How can a binder hold a surface where nonpolar helical side chains lie beside a strand with exposed backbone and charged neighbours? Covering the nonpolar part is favorable, but polar groups stripped of water need new partners. This site on a type III effector poses that problem to a nanobody.

Target sequence: MGLTQEEYLEELRSGARMRFEDLIELIDDDYDYTPASFTNGETENSVDENQGSAKLFCFAAIHQLTQLETLHCFGQYYQDVLSSPKSDSHANIRNFMTYGWEGLKFDSPVLSRK

Starting nanobody: QVQLVESVGGLVQPGDSLRLSCAASGPSFDTLNLAWFRQVPGKEREFVSHITTDGSTNYADSVEGRFTISRDSAKRTVYLQMNTLAPEDTAAYYCAAQPGIFRGAGPPSDYYSWGQGTLVTVSS

The predicted pose of the binder on its target:
């Protein structure tokens, strides 16, 4: 089931538990996607890597979400990170927690409005 | 969503200078790259200038050396200083915003907020 963009943002900002897949479905419904490489803190991501994260970061930037709101968009994967502080998993979430928006740069836009 | 409002443009003579400003209201100004585009009726919007969140600038070849883009975080405003104006610079000028995570200016479809436009006329 797809939420509208407005419904998703309303729930996110109310503090509701979000699911990563619900956001990706919304993004795929509303935007044209073009793979892009990006830097996130100390990581480099090619056009073949972590494009779900690419979509999420671009969506969050378009809507000017805070660092914390953006982390909540990762849904269950953010909770995994909080539960496993010594793990190397979910590098993009861990780097975004550390470096925030200032550590994030895209070589080209990932999302374009339909 | 950020809202953008350009200053009033004007009618000027060749060789004159004019400064446009664009005030931003709404969510954070500091997370946005800002740009100026222009449009002559019957043509596509043309890139003029772009400034990133950290102040890096880029210009179209036709205006480089004559136009200067700048931003003021305290006033939440982006400026376009236009020097040595020529009749070819006559157009509607638009300010636009895109997420600051992008390195380059990109085409108009990469901008998610636009001002209403302001007319600059350089008489011949």
């Amino acid at each position: 089931m797809g939420l509208t963009q407005e419904e998703y943002l309303e729930e996110l900002r109310s503090g509701a538990r979000m699911r990563f897949e619900d956001l990706i479905e919304l993004i795929d419904d509303d935007y044209d996607y073009t793979p892009a490489s990006f830097t996130n803190g100390e990581t480099e991501n090619s056009v073949d890597e972590n494009q779900g994260s690419a979509k999420l970061f671009c969506f969050a930037a378009i809507h000017q979400l805070t660092q914390l709101e953006t982390l909540h968009c990762f849904g269950q994967y953010y909770q995994d990170v909080l539960s496993s502080p010594k793990s190397d998993s979910h590098a993009n979430i861990r780097n975004f927690m550390t470096y925030g928006w200032e550590g994030l740069k895209f070589d080209s836009p990932v999302l374009s409005r339909k | 969503q950020v809202q953008l409002v350009e200053s009033v443009g004007g009618l000027v003579q060749p060789g004159d200078s004019l400064r446009l400003s664009c005030a931003a209201s709404g969510p954070s100004f500091d997370t946005l790259n800002l740009a100026w585009f222009r449009q002559v009726p019957g043509k596509e919007r043309e890139f003029v200038s772009h400034i990133t969140t950290d102040g890096s600038t880029n210009y179209a070849d036709s205006v480089e050396g004559r136009f200067t883009i700048s931003r003021d975080s305290a006033k939440r405003t982006v400026y376009l200083q236009m020097n040595t104006l020529a009749p070819e610079d006559t157009a509607a000028y638009y300010c636009a915003a895109q997420p600051g995570i992008f390195r380059g200016a990109g085409p108009p479809s990469d901008y998610y907020s636009w001002g209403q436009g302001t007319l600059v006329t350089v008489s011949s």

Numbering is sequential along each chain, not by an antibody scheme. The nanobody's CDR3 loop spans the target's helical Cys58, Ala61 and Ile62 and the strand around Phe106, while CDR1 reaches target Gln64. All structures here are computed, so every effect on binding is a prediction rather than a measurement. Each mutant is made from, and compared with, the best design so far, called the baseline.

Q: Binder Arg103 hydrogen-bonds to target Thr39, lies against Lys105, forms a salt bridge with Asp107 and pairs backbones with Phe106. Is threonine in place of Arg103 likely to harm binding?

A: No, it is likely neutral, and arginine stays. Threonine gives up the other contacts but keeps the backbone pairing and adds a hydrogen bond to the backbone of target Phe106. The main chain may matter more here than the charge.

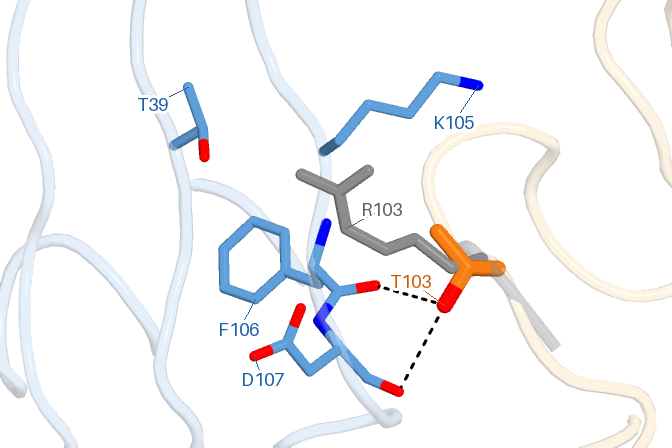
Threonine (orange) in place of binder Arg103 (gray), with target Thr39, Lys105, Phe106 and Asp107 in blue. The close-ups each come from a single predicted structure, whose polar contacts are dashed; some don't hold up in repeat predictions, and the text doesn't count them.

Q: Binder Phe102 nestles among target Cys58, Phe106 and Pro109. Does arginine in place of Phe102 damage binding?

A: It does; predicted binding suffers badly. The mutant cannot be placed reliably on the target, but a charged group is plausibly a poor match for these nonpolar neighbours.

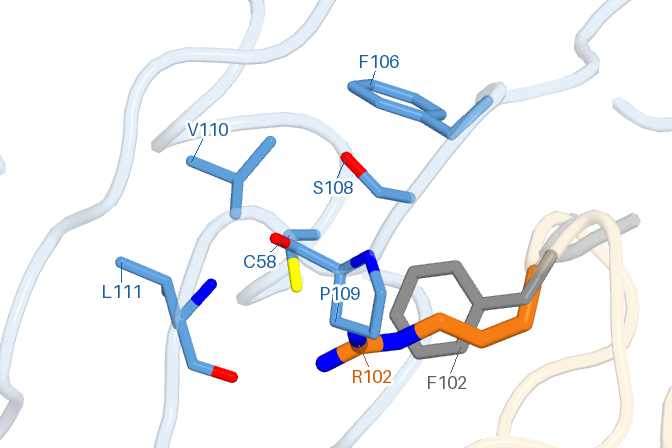
Arginine in place of binder Phe102, laid onto the earlier design's pose near target Cys58, Phe106 and Pro109.

Q: Binder Ile101 touches target Ala61, Trp101, Leu104 and Phe106, pairing backbones with the last. Binder Tyr112 rests on target Ile62 and hydrogen-bonds to the backbone of Leu111. Would tryptophan in place of Ile101, with arginine in place of Tyr112, improve on the baseline?

A: No, a large setback is predicted, and no dependable complex emerges. Tryptophan may overfill the isoleucine's niche, or arginine may suit its surroundings poorly; the two effects cannot be separated.

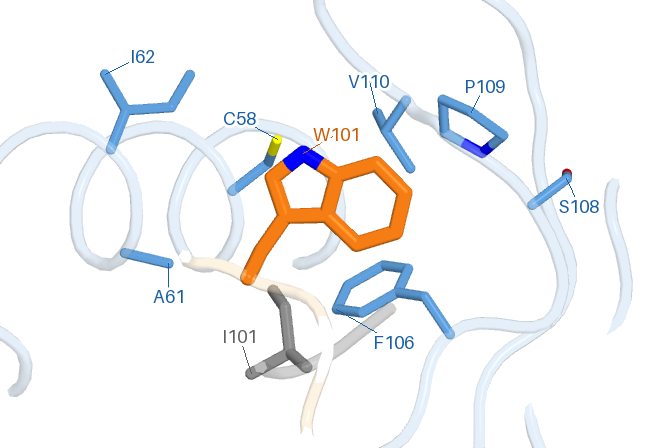
Tryptophan in place of binder Ile101, near target Cys58, Ala61, Ile62 and Phe106.

Q: Return to binder Arg103, which meets target Thr39, Lys105, Phe106 and Asp107. Is valine in place of Arg103 likely to be harmful?

A: No, likely neutral, so the baseline stands. Only the backbone hydrogen bonding to target Phe106 remains. Exposed salt bridges compete with water, which may explain why this one seems dispensable.

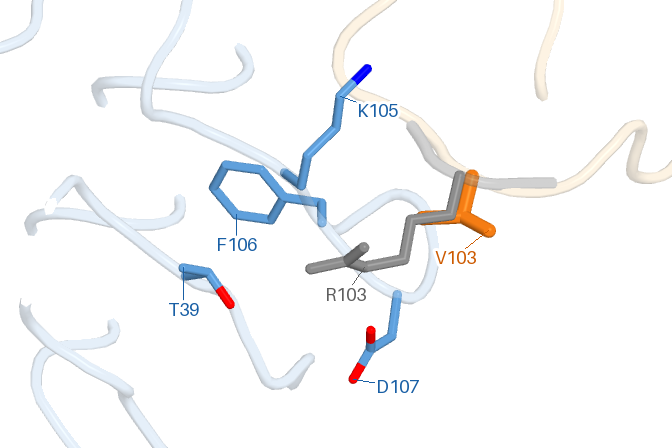
Valine in place of binder Arg103, beside target Thr39, Lys105, Phe106 and Asp107.

Q: Pro99, in CDR3, leans on target Ala61 and Ile62. Does threonine in place of Pro99 damage binding?

A: It does; modelled binding suffers, and the new contacts are uncertain. Proline offers a nonpolar ring and restricts the backbone, so threonine may sacrifice packing, loop shape or both.

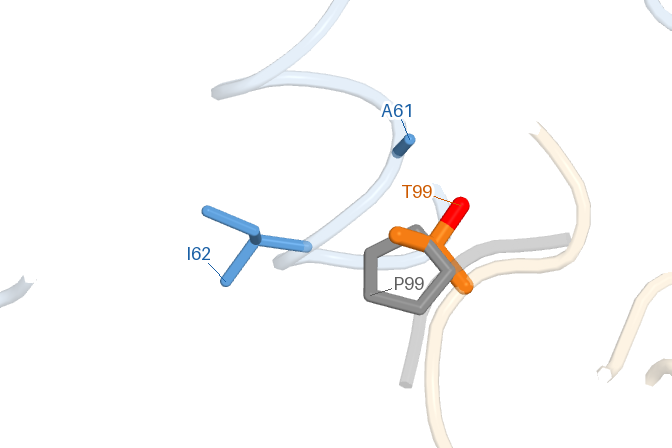
Threonine in place of binder Pro99, beside target Ala61 and Ile62.

Q: Asp110, further along CDR3, touches target Pro109. Would swapping the baseline for a mutant with tryptophan in place of Asp110 improve binding?

A: Yes, a large predicted improvement, and this becomes the baseline. Tryptophan covers target Ser108 as well as Pro109, and binder Tyr112 now also rests against target Leu111. A broad aromatic face probably suits the proline ring better than a carboxylate that prefers water.

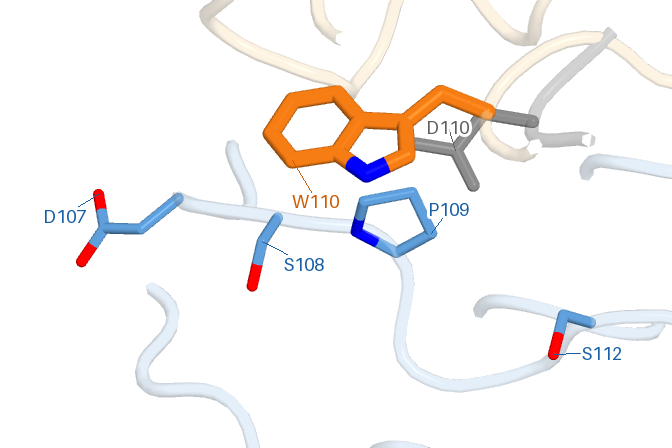
Tryptophan in place of binder Asp110, with target Asp107, Ser108, Pro109 and Ser112.

Q: Leu32, in CDR1, only grazes target Gln64. Is tyrosine in place of Leu32 likely to harm binding?

A: Yes, likely harmful. Tyrosine presses against target Gln64 and hydrogen-bonds to it, and binder Tyr112 reaches target Arg113. However, binder Pro27, Ser28 and Thr31 all lose their hold on Gln64, suggesting that the new ring displaces a better arrangement.

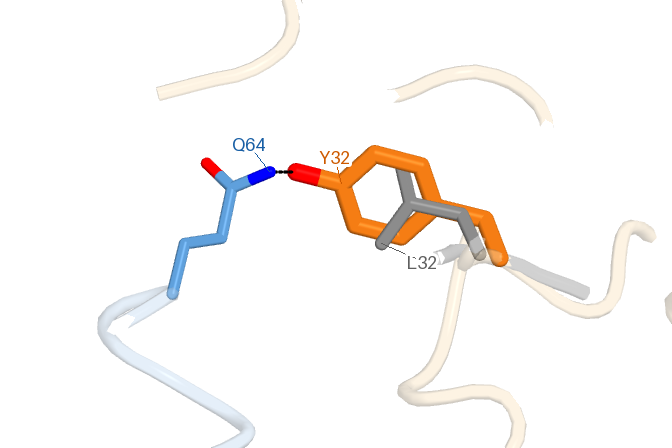
Tyrosine in place of binder Leu32, beside target Gln64.

Q: With Trp110 in the baseline, binder Arg103 still meets target Thr39, Lys105, Phe106 and Asp107. Does valine in place of Arg103 damage binding in this setting?

A: It doesn't; predicted binding is stable, and the baseline is unchanged. Valine keeps the backbone pairing with target Phe106 and sits against both Phe106 and Asp107. Again, the charge appears optional.

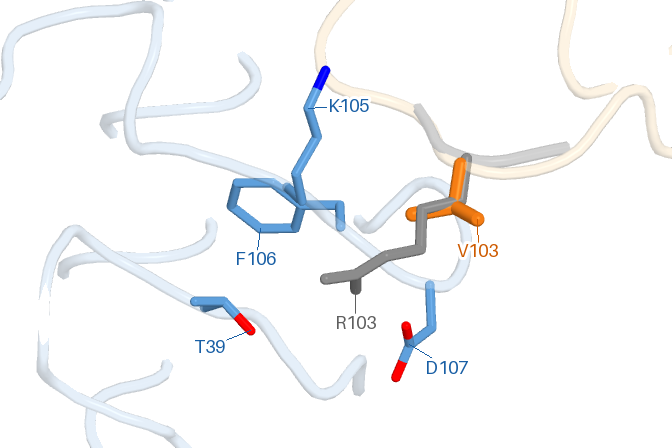
Valine in place of binder Arg103, with target Thr39, Lys105, Phe106 and Asp107.

Q: The ring of binder Phe102 contacts target Cys58, Phe106 and Pro109. Would glycine in place of Phe102 give a better binder?

A: No, it is a predicted setback. Glycine scarcely reaches target Phe106; binder Ile101 loses target Leu104, and binder Arg103 loses Thr39 and Lys105. Elsewhere, binder Ser109 pairs backbones with target Arg113, and binder Tyr112 meets target Tyr31 and Arg113. These gains apparently cannot replace the ring's nonpolar packing.

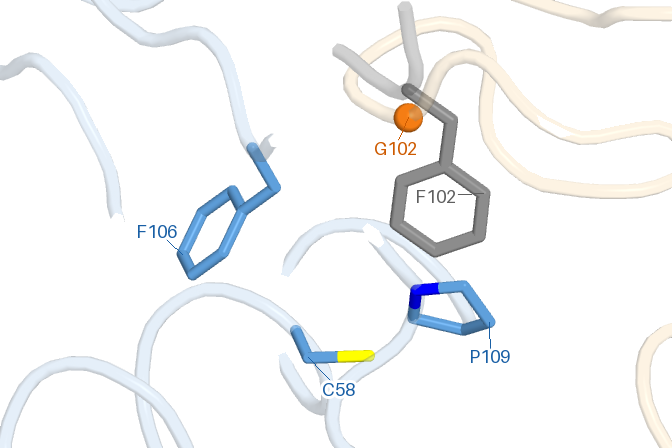
Glycine in place of binder Phe102, near target Cys58, Phe106 and Pro109.

Q: Binder Leu32 brushes target Gln64, while binder Arg103 engages Thr39 and Lys105 through Asp107. Is asparagine in place of Leu32, together with tyrosine in place of Arg103, likely to be harmful?

A: Yes, likely very harmful. There is no trustworthy structure to explain why. Position 103 accepts threonine and valine, but that need not extend to a bulky ring, so either mutation or both could be responsible.

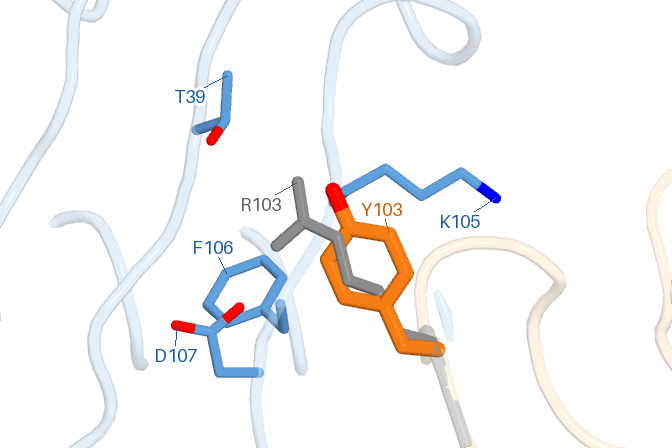
Tyrosine in place of binder Arg103, near target Thr39, Lys105, Phe106 and Asp107.

Q: Gly100, in CDR3, hydrogen-bonds through its backbone to target Lys105. Does tyrosine in place of Gly100 damage binding?

A: It doesn't; computed binding holds steady, and glycine stays. Tyrosine retains that bond, lies against target Trp101 and hydrogen-bonds to Glu102, while binder Arg103 lets go of target Thr39 and Lys105. The added contacts may be worth little, or may be offset by the rearrangement.

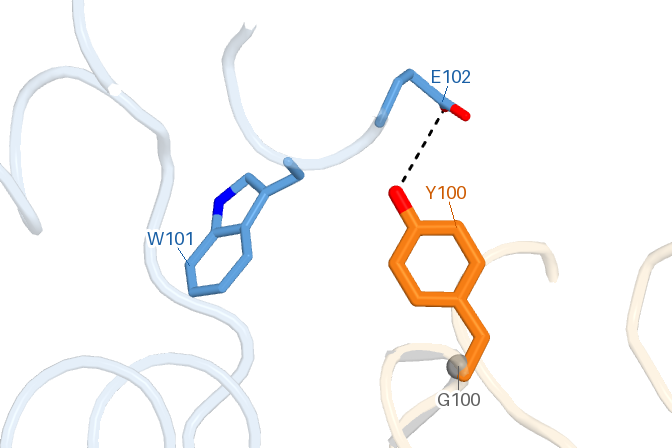
Tyrosine in place of binder Gly100, with target Trp101 and Glu102.

Q: In CDR3, Ala105 has no consistent target contact, and Ser109 just skims target Ser112. Would tyrosine in place of Ala105, plus histidine in place of Ser109, improve on the baseline?

A: Yes, an improvement is predicted, and both mutations are carried forward. Histidine settles against target Ser112, while the tyrosine finds no lasting partner on the target. Binder Gly104 now pairs backbones with target Asp107, and binder Arg103 leans on Asp107 while losing Thr39. The loop may be better seated, though neither mutation can be credited alone.

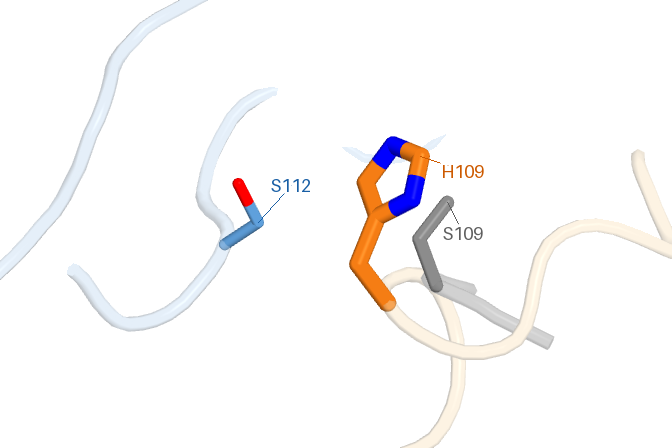
Histidine in place of binder Ser109, beside target Ser112.

Q: Tyr112, near the end of CDR3, contacts target Ile62 and Leu111 and hydrogen-bonds to the latter's backbone. Is aspartate in place of Tyr112 likely to harm binding?

A: Yes, likely harmful. Aspartate keeps only the contact with target Ile62. It is probably too short to reach Leu111, and it puts a charge beside a nonpolar side chain.

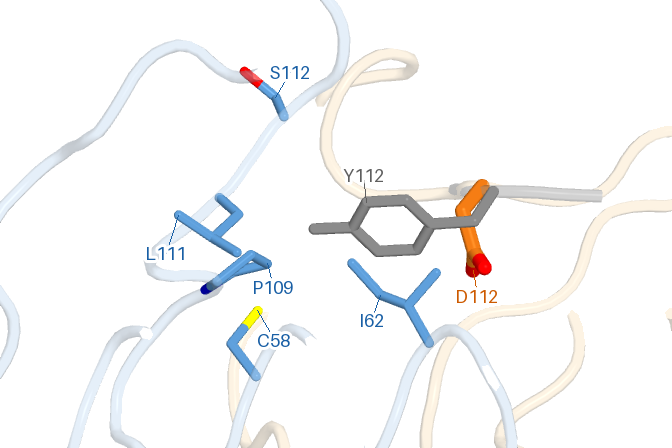
Aspartate in place of binder Tyr112, near target Ile62, Pro109 and Leu111.

Q: Binder Arg103 now lies along target Lys105 and Asp107, with a salt bridge to Asp107 and backbone pairing to Phe106. Does lysine in place of Arg103 damage binding?

A: It doesn't; expected binding is about the same, and arginine remains. Lysine preserves the salt bridge and backbone pairing and touches target Phe106 and Asp107, consistent with a tolerant position. Binder Thr31 loses its hydrogen bond to target Gln64 at no evident cost.

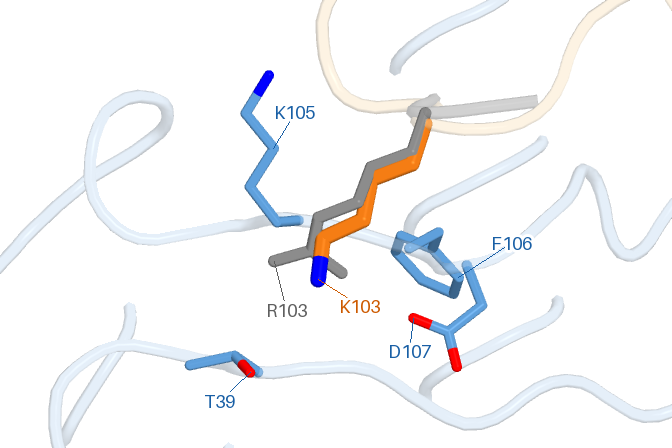
Lysine in place of binder Arg103, with target Thr39, Lys105, Phe106 and Asp107.

Q: Gly104, in CDR3, pairs its backbone with that of target Asp107. Would alanine in place of Gly104 improve our binder?

A: Yes, a predicted improvement, and alanine joins the baseline. The pairing survives and alanine touches target Ser108, although the bond from binder Thr31 to target Gln64 is lost. The methyl group may both add packing and steady the loop.

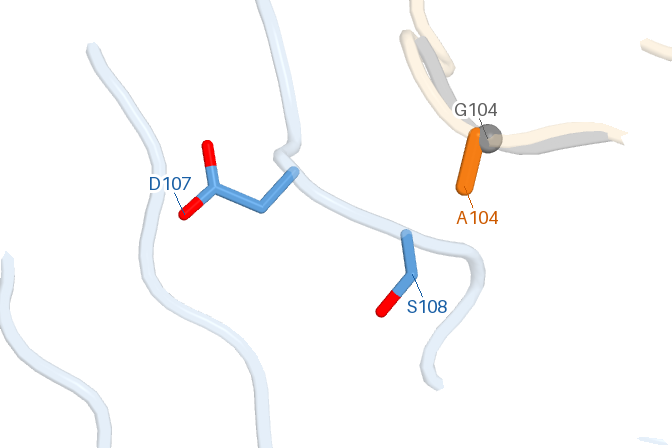
Alanine in place of binder Gly104, beside target Asp107 and Ser108.

Q: Binder Trp110 lies across target Ser108 and Pro109. Is alanine in place of Trp110 likely to be harmful?

A: Yes, likely very harmful. Alanine reaches only target Pro109, and a backbone hydrogen bond gained from binder Ser28 to target Gln64 does not compensate. Both alanine and aspartate fall far short of tryptophan, suggesting that its large surface matters beyond the mere removal of a charge.

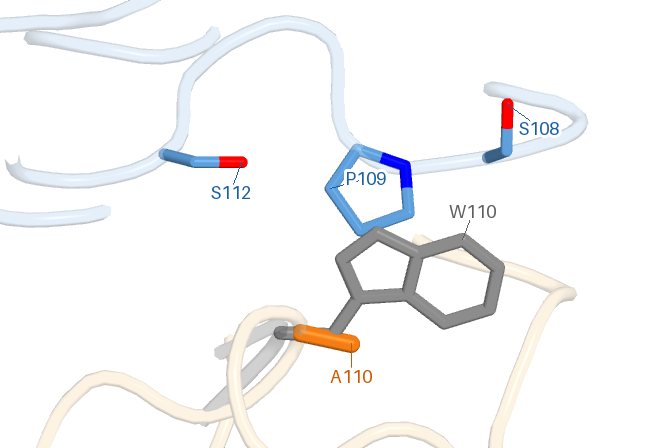
Alanine in place of binder Trp110, with target Ser108, Pro109 and Ser112.

Q: In this baseline, binder Tyr112 rests on target Ile62 and hydrogen-bonds to the backbone of Leu111. Does phenylalanine in place of Tyr112 damage binding?

A: It does; predicted binding suffers. The ring touches target Ile62, Ser112 and Arg113, and binder His109 pairs backbones with Arg113, but the bond to target Leu111 is gone. Aspartate loses that bond too, which points to the tyrosine hydroxyl as a useful anchor.

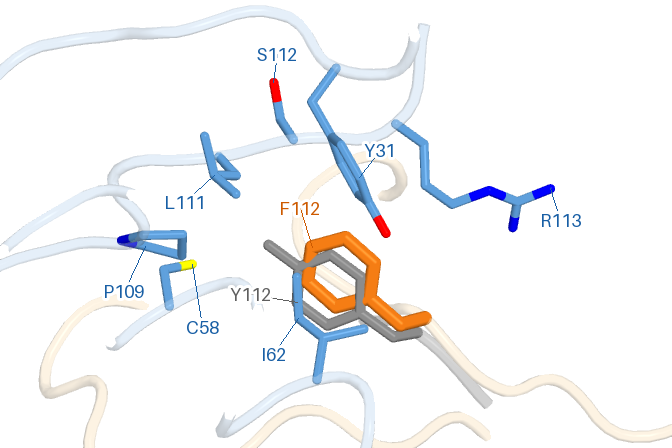
Phenylalanine in place of binder Tyr112, near target Ile62, Leu111, Ser112 and Arg113.

The best design overall carries alanine in place of Gly104, tyrosine in place of Ala105, histidine in place of Ser109 and tryptophan in place of Asp110. It is predicted to bind far better than the starting nanobody, and its interface is modelled with confidence.

Final sequence: QVQLVESVGGLVQPGDSLRLSCAASGPSFDTLNLAWFRQVPGKEREFVSHITTDGSTNYADSVEGRFTISRDSAKRTVYLQMNTLAPEDTAAYYCAAQPGIFRAYGPPHWYYSWGQGTLVTVSS

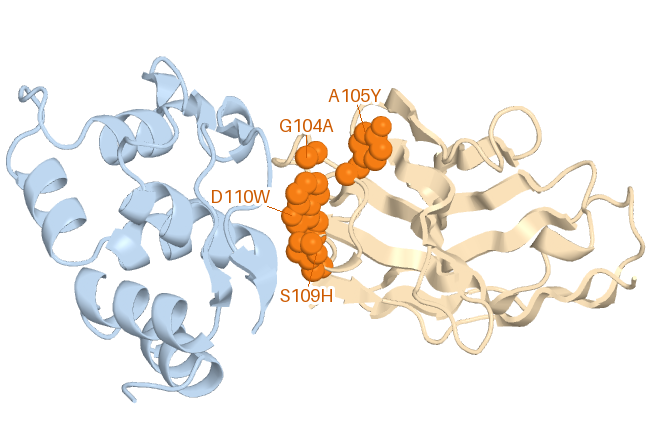
The whole final complex, with the target pale blue, the binder pale orange and the side chains that differ from the start as orange spheres.

What, then, does this target want? The predictions favor a CDR3 that combines nonpolar packing with backbone pairing. Binder Pro99, Ile101 and Phe102 supply a rigid ring, a branched aliphatic chain and an aromatic ring for the patch around target Cys58, Ala61, Ile62 and Phe106. The backbone at binder positions 101, 103 and 104 bonds to that of target Phe106 and Asp107.

Around this core, the predictions favor a large aromatic at binder position 110, over target Ser108 and Pro109, alanine over glycine at binder position 104, and tyrosine at binder position 112 to reach the backbone of target Leu111. Binder Tyr105 and His109 are supported only as a pair. There is latitude at binder position 103, where arginine, lysine, threonine and valine fare alike, and at 100, which accepts tyrosine.

The predictions argue against charging or removing the binder's ring at 102, threonine at 99, shrinking Trp110, losing the hydroxyl of Tyr112, and crowding CDR1 with tyrosine at 32. On this surface, new contacts appear most useful when they leave the central packing and backbone pairing intact.